Varying a nanobody against an Appr-1-p processing protein

The surface covered by this nanobody, on an Appr-1-p processing protein from Cyanophyceae, was made up of a short strand, the loop leading into it and the neighboring helices. It mixed aromatic and other nonpolar side chains with glutamines and charged residues. All structures and outcomes described here were computed, not measured, and may not reflect real binding.

Target sequence: METISQDILEVERGVICHQVNCQGRMGAGLALQIRDRWPIVYEDYHKYKGQWQLGMVQFVKVTDAPLYVCNLAGQWNYGRANPAQGIIYTDYEAVRTGLKQVNAWSTENALPVYIPSGMSCGLAGGDWNIIQVIIEQECPHAIICRKPEEG

Starting nanobody: AVQLQASGGGFVQPGGSLRLSCAASGFTFSNYNMGWFRQAPGKEREFVSAITRLADVGYYADSVKGRFTISRDNSKNTVYLQMNSLRAEDTATYYCAAQNSPQFFLILPEDYDYWGQGTQVTVSS

Modelled complex:
């Protein structure tokens, strides 16, 4: 697993992986930025509202390079996490199940996988140390994208 | 010709177990997601379980979670459904189905390309 300083939204070829909920909403955080950049990602995700289950993945082609965005259902519901009060939305085994499929699909297609630093963590409340272990176990060739610092 | 032949159904008491098998021929089995659906008289066909071709990931309807286990053996072109803790409401004809879909949407019957003839499961005291 390698970490690079790159805005994941500027990746041109491969699979961009991001966490979605199972409720058909992409209204905040990176998911909203992805929806704004490539509206088809939301359209395809929302088309199956009511049918998502934890750990499901959906690969949406966004350019002919090719570039895909993978919607990975790593949480059932959505909201602002508060780990100090026990409010965490990320389901770690769902993330693991999804990444197994991302790894298998990307290997078949000979495509690199890009994962945003802190995936599953921010609003969803996951522990990045745990998520990093899961990534190393299930998708070890993933490239972690850390947004370049200002300045 | 494509064939999906489901077997292993029968009569069982509540709390009992059955193992269904679905033997496939006429297509490259390892390229297909496999699913189990069921239909009771007077009801619509409903999703039971599916297993992906990628990483052999199993998905389950809420009504069977924790009681049923799907598995596949690509060397035998066969998908299995182990059904434990059976209940009267599990009584139905069980159908296996195959899908060569890049979309990974496993729950909708209309997304499946090939269907077996089904095997009857009857759970009654």
């Amino acid at each position: 697993m390698e970490t690079i300083s790159q805005d994941i939204l500027e990746v041109e070829r491969g699979v961009i992986c991001h966490q979605v909920n199972c409720q058909g909403r992409m209204g905040a955080g990176l998911a909203l930025q992805i929806r704004d950049r490539w509206p088809i990602v939301y359209e395809d995700y929302h088309k199956y509202k009511g049918q998502w289950q934890l750990g499901m993945v959906q690969f949406v082609k966004v350019t002919d390079a090719p570039l895909y965005v993978c919607n990975l259902a790593g949480q059932w519901n959505y909201g602002r996490a508060n780990p100090a009060q026990g409010i965490i939305y990320t389901d770690y085994e769902a993330v693991r199940t999804g990444l197994k499929q991302v790894n298998a699909w990307s290997t078949e297609n000979a495509l690199p996988v890009y994962i945003p630093s802190g995936m599953s963590c921010g609003l969803a409340g996951g522990d990045w140390n745990i998520i990093q272990v899961i990534i190393e176990q299930e998708c070890p060739h993933a490239i972690i994208c850390r947004k370049p610092e200002e300045g | 010709a494509v064939q999906l032949q489901a077997s292993g159904g029968g009569f069982v008491q509540p709390g009992g177990s059955l193992r269904l098998s679905c033997a496939a021929s006429g297509f490259t089995f390892s390229n297909y997601n496999m699913g189990w659906f069921r239909q009771a008289p007077g009801k619509e066909r409903e999703f039971v379980s599916a297993i992906t071709r990628l990483a052999d990931v199993g998905y389950y309807a809420d009504s069977v979670k924790g009681r049923f286990t799907i598995s596949r053996d690509n060397s035998k072109n066969t998908v299995y459904l182990q059904m434990n803790s059976l209940r009267a409401e599990d009584t139905a004809t069980y159908y296996c189905a195959a899908q060569n879909s890049p979309q990974f949407f496993l729950i909708l019957p209309e997304d499946y390309d090939y269907w077996g003839q089904g095997t009857q499961v009857t759970v009654s005291s």

Residues are numbered sequentially along each chain, not by an antibody scheme. In the binder's CDR2 loop, Arg53 formed a salt bridge with target Glu108, while Leu54, Ala55 and Val57 lay along the same target helix. Binder Tyr59 rested on target Gly55 and Met56, hydrogen bonding to the Gly55 backbone and to Gln101. In CDR3, Phe104 met target Phe59 and Trp105, while Phe105, Ile107 and Leu108 covered the target's surface around Tyr48, Gln51 and Met56. This nanobody was the first working design, the one on which changes were made and against which they were judged.

In silico, the Tyr59Gly+Leu108Tyr design's affinity declined steeply. Binder Tyr59 had bonded to the target strand, and Leu108 had touched target Tyr48 and Gln51. Glycine has neither ring nor hydroxyl, a plausible cause, but no reliable pose emerged to show new contacts.

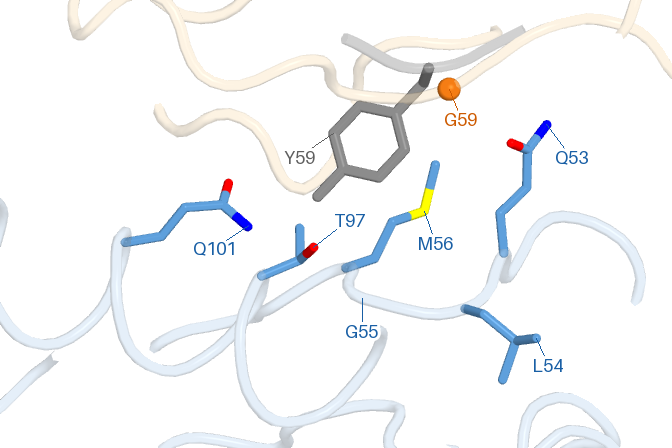
Tyr59Gly overlaid on the earlier pose near target Gly55, Met56 and Gln101, with old side chains gray, new ones orange and target residues blue. Each close-up shows one of several predicted models, with close polar atoms joined by dashes; the text goes by what most predictions agree on, which may be fewer bonds.

Under Ala55Gly+Phe105Pro, predicted affinity went far down, and the binder could not be placed with confidence. Its Ala55 had touched target Lys100, and its Phe105 target Tyr48, Trp52 and Gln58. Glycine loosens a backbone and proline constrains it, so either may have distorted a loop.

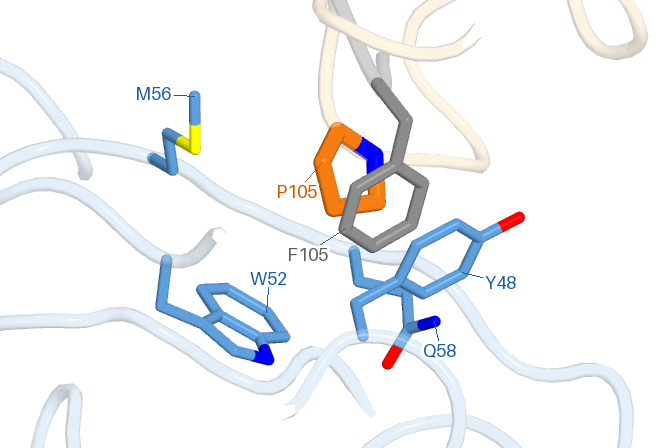
Phe105Pro beside target Tyr48, Trp52 and Gln58.

With Tyr59Gly+Gln103His, the target was expected to be held much more weakly. Binder Gln103 had only grazed target Tyr48 and Val57, so suspicion fell again on the missing tyrosine, although the pose was too uncertain to confirm this.

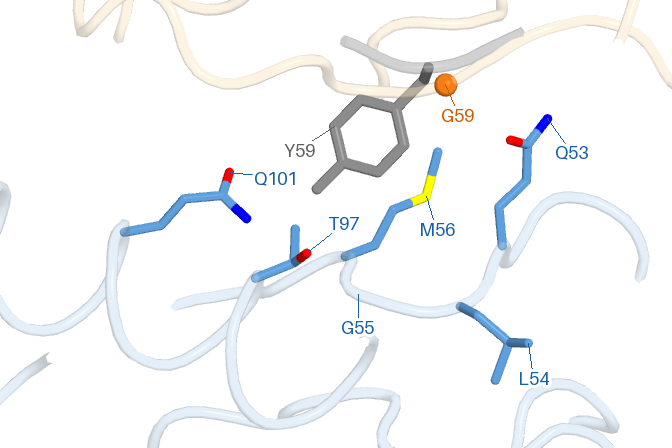
Tyr59Gly overlaid on the earlier pose near target Gly55, Met56 and Gln101.

Next came Val57Thr+Gln103Met, which greatly worsened modelled binding and gave no dependable pose. Binder Val57 had rested against target Thr97 and Gln101. Threonine has a similar shape but trades a methyl for a hydroxyl, which may be costly to bury. The methionine could also have contributed.

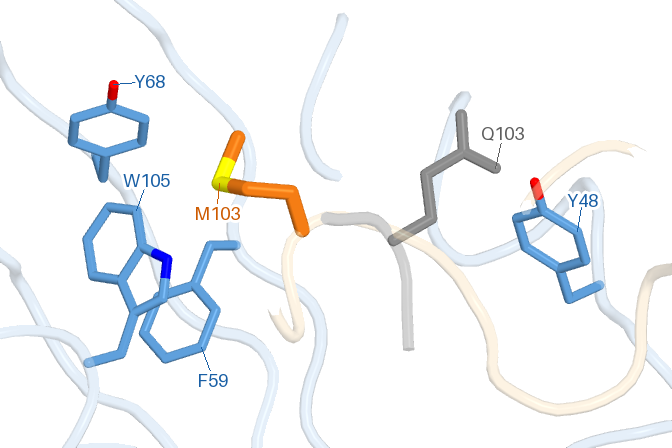
Gln103Met near target Tyr48, Phe59 and Trp105.

The computed effect of Phe105Ala+Leu108Ser on binding was positive, and this became the working design. Binder Ala105 kept contact with target Tyr48 but gave up Trp52 and Gln58. Binder Ser108 replaced leucine's packing with a hydrogen bond to target Gln51.

Other contacts shifted too. Binder Phe104 left target Phe59 and Trp105 and gained Tyr48, binder Leu54 exchanged target Glu108 for Gln101, and binder Tyr59 added a hydrogen bond to the target's Met56 backbone. The smaller side chains may have let the loops settle more comfortably.

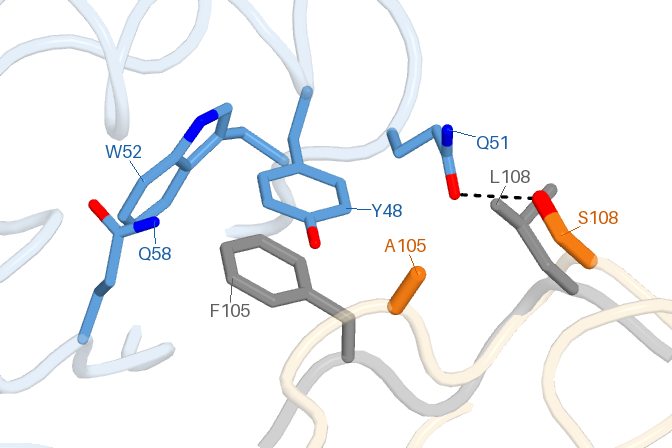
Phe105Ala+Leu108Ser beside target Tyr48, Gln51, Trp52 and Gln58.

Bearing Leu54Ile+Phe104Leu, the binder was predicted to bind about as strongly as before, and the changes were not kept. Binder Ile54 still met target Gln101, Ala104 and Trp105, and binder Leu104 still met target Tyr48, Trp52, Met56 and Gln58. Position 104 apparently did not need an aromatic ring.

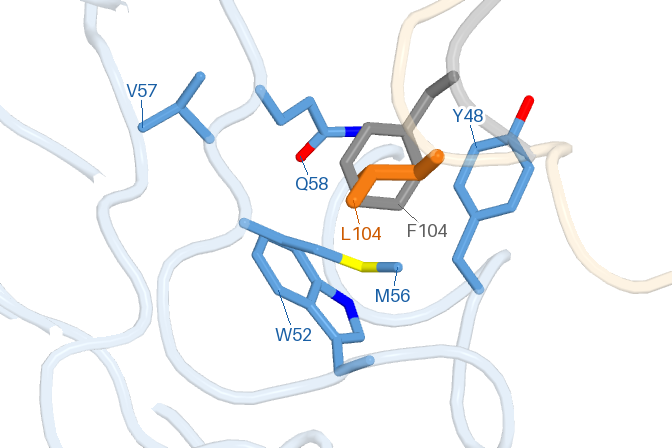
Phe104Leu among target Tyr48, Trp52, Met56 and Gln58.

In silico, the Tyr59Ile+Ser108Ala design's affinity fell far below that of the working design, and its pose was uncertain. Isoleucine could not reproduce tyrosine's hydrogen bonds to target Gly55, Met56 and Gln101, nor could alanine bond to target Gln51. Nonpolar bulk alone seemed insufficient at binder position 59.

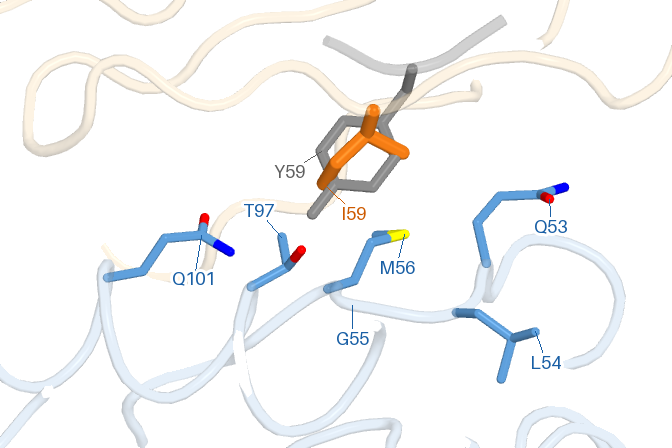
Tyr59Ile near target Gly55, Met56 and Gln101.

Under Phe104Tyr+Ala105Ser, computed affinity dropped sharply. Both original binder residues had leaned on target Tyr48, and each change added a hydroxyl near this largely nonpolar patch. Burying those groups without partners may have been unfavorable, but there was no trustworthy structure to check.

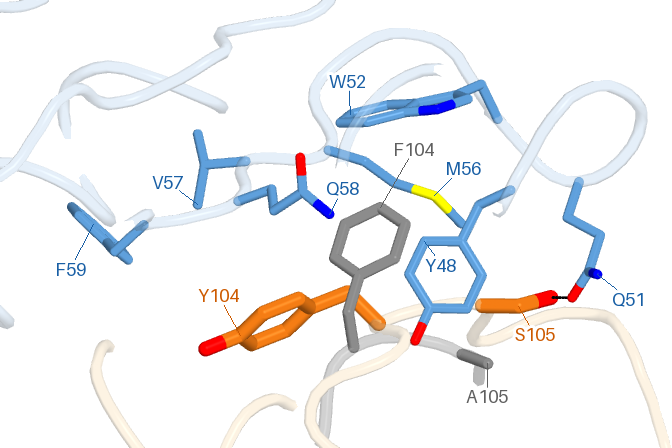
Phe104Tyr+Ala105Ser beside target Tyr48, Trp52, Met56 and Gln58.

With Ala105Leu+Ser108Tyr, the target was expected to be held far more weakly. Binder Leu105 still touched target Tyr48, while binder Tyr108 lay against target Tyr48 and Gln51 without serine's hydrogen bond. Extra bulk at 105 or a rigid ring at 108 may have fitted poorly, though the contacts did not explain so large a loss.

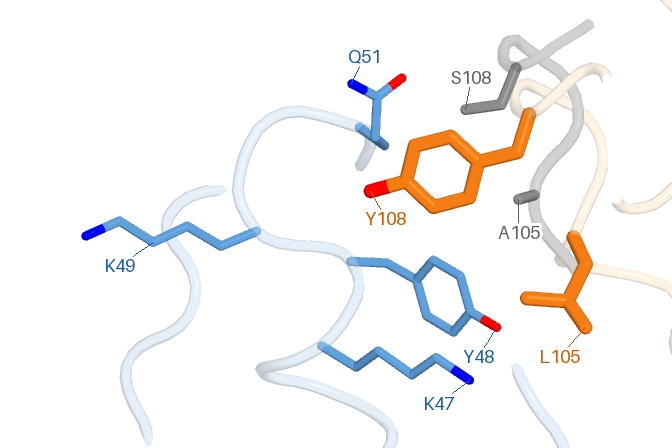
Ala105Leu+Ser108Tyr near target Tyr48 and Gln51.

Then came Ala105Phe+Ile107Leu, which worsened predicted binding. The restored phenylalanine touched target Tyr48, as alanine had, but binder Phe104 lost its own contact there, suggesting that the neighbors competed for space. Binder Leu107 kept isoleucine's contact with target Gln51 and added Met56.

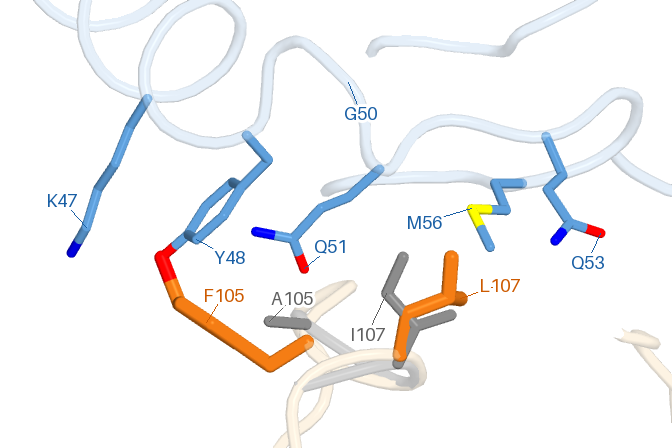
Ala105Phe+Ile107Leu near target Tyr48, Gln51 and Met56.

The modelled effect of Leu54Thr+Val57Thr on binding was strongly negative, with no reliable placement of the binder. Its Leu54 and Val57 had together covered target Thr97, Gln101, Ala104 and Trp105. Even polar residues offer carbon surfaces for packing, and this helix face appeared to prefer nonpolar partners.

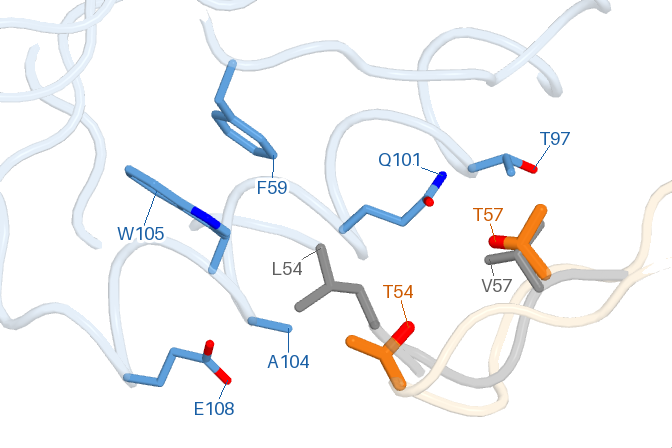
Leu54Thr+Val57Thr overlaid on the earlier pose near target Thr97, Gln101, Ala104 and Trp105.

Bearing Phe104Val+Ser108Arg, the binder was predicted to bind more strongly, and both changes entered the working design. Binder Val104 retained the ring's contacts with target Tyr48, Trp52, Met56 and Gln58, so a compact nonpolar group seemed sufficient. Binder Arg108 lay against target Gln51 without serine's hydrogen bond, which was evidently dispensable. Neither change could be credited alone.

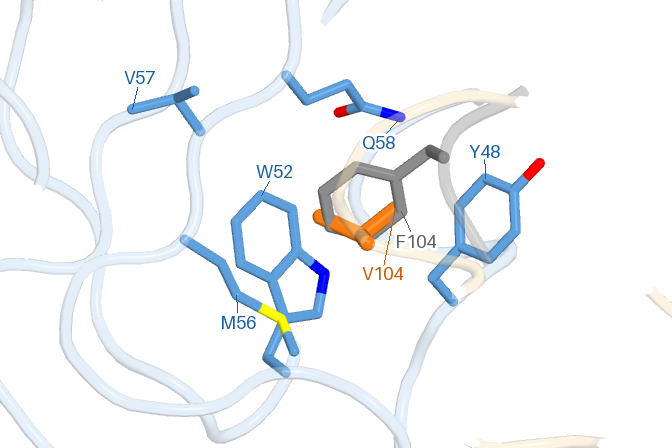
Phe104Val among target Tyr48, Trp52, Met56 and Gln58.

In silico, the Ala55Gly+Ala105Pro design's affinity declined greatly, leaving no convincing pose. Binder Ala55 had touched target Lys100 and Gln101, and binder Ala105 target Tyr48. This time the glycine and proline pair removed no large side chain, which pointed toward altered backbone behavior or the lost methyl at 55.

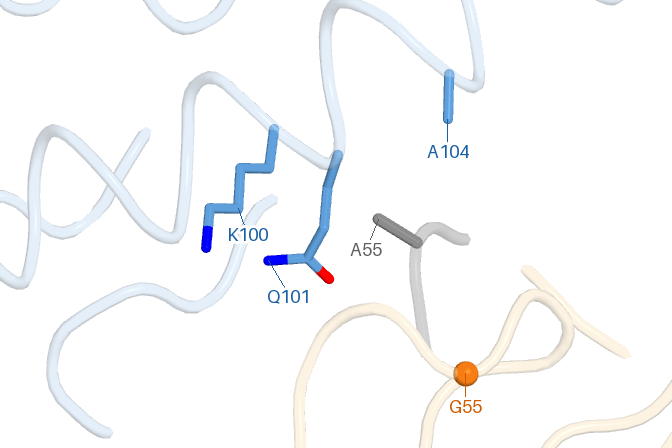
Ala55Gly overlaid on the earlier pose near target Lys100, Gln101 and Ala104.

Under Leu54Tyr+Leu106Ile, predicted affinity went down. Binder Tyr54 kept leucine's contacts and added a hydrogen bond to target Trp105, while binder Thr52 gained one to target Gln101. Binder Ile106 pressed on target Met56, which leucine had only brushed. These added contacts left the decline unexplained, a reminder that a busier interface need not be a better one.

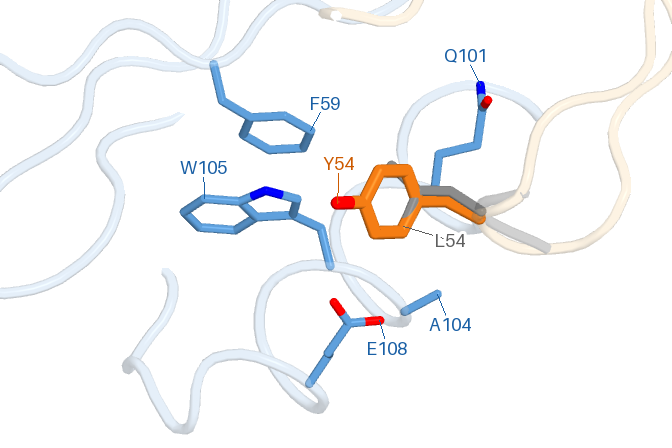
Leu54Tyr beside target Gln101, Ala104 and Trp105.

With Pro102Lys+Ile107Leu, the target was expected to be held more tightly, and this became the working design. Binder Pro102 had grazed target Tyr48, whereas lysine made no lasting contact. Binder Leu107 kept target Gln53 but let go of Gln51. Meanwhile, binder Gln103 moved from target Val57 to Gln58 and Phe59, hydrogen bonding to the Phe59 backbone. Removing proline may have freed its neighbor to reach the strand, although that change was not tested alone.

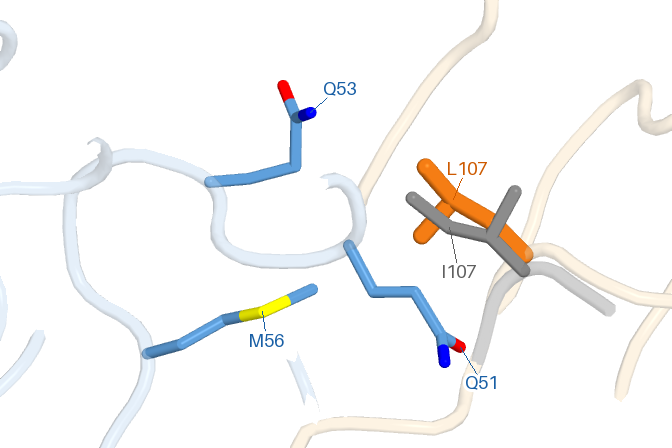
Ile107Leu near target Gln51, Gln53 and Met56.

Next was Arg53Lys+Tyr59Ser, which severely worsened computed binding and left the pose unresolved. Lysine preserved the positive charge that had paired with target Glu108. The likelier problem was serine, which has a hydroxyl but lacks the ring that had carried tyrosine's to the target backbone at Gly55 and Met56.

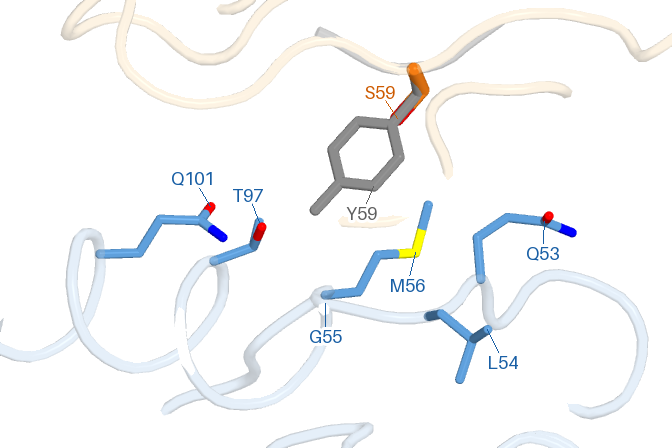
Tyr59Ser overlaid on the earlier pose near target Gln53, Gly55 and Met56.

The predicted effect of Val57Leu+Arg108Tyr on binding was strongly negative. Binder Leu57 kept target Thr97 but lost Gln101, while binder Tyr108 touched target Gln51 as arginine had. Binder Gln103 also lost its contact with target Gln58 and its bond to the Phe59 backbone, suggesting that a poor local fit had disturbed the wider interface.

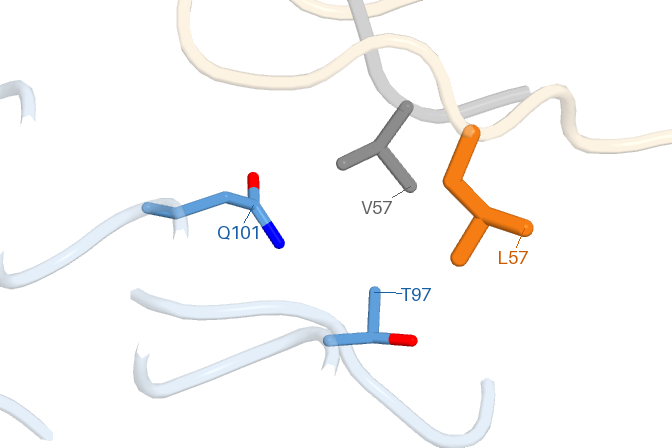
Val57Leu beside target Thr97 and Gln101.

The best design overall carried Pro102Lys+Phe104Val+Phe105Ala+Ile107Leu+Leu108Arg relative to the start, all in CDR3. It was predicted to bind far better than the starting nanobody, and its interface was modelled with confidence.

Final sequence: AVQLQASGGGFVQPGGSLRLSCAASGFTFSNYNMGWFRQAPGKEREFVSAITRLADVGYYADSVKGRFTISRDNSKNTVYLQMNSLRAEDTATYYCAAQNSKQVALLRPEDYDYWGQGTQVTVSS

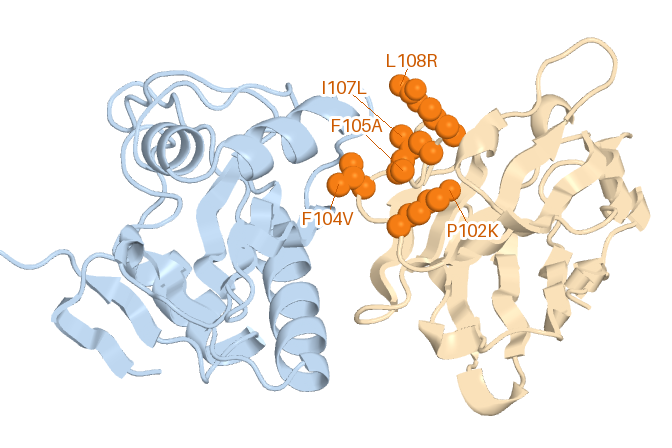
The final complex, with the target pale blue, the binder pale orange and side chains that differ from the start as orange spheres.

Because changes came in pairs, the preferences of single positions remained inferences. In the binder's CDR2, the predictions favored Tyr59, with its ring on the target strand and hydrogen bonds to that backbone. They also favored nonpolar residues along the target helix, namely leucine or isoleucine at binder position 54, alanine at 55 and valine at 57, with Arg53 retained opposite target Glu108.

In CDR3, the predictions favored compact nonpolar side chains, Val104 and Ala105, against the patch around target Tyr48, and a Gln103 able to reach the target's Phe59 backbone, perhaps helped by lysine replacing proline at binder position 102. Binder Leu106, Leu107 and Arg108 completed the interface on target Met56, Gln53 and Gln51, respectively. The binder changes to avoid, by these predictions, were replacing Tyr59, adding hydroxyls at 54, 57, 104 or 105, and placing glycine at 55, leucine at 57, proline or bulky residues at 105, or tyrosine at 108.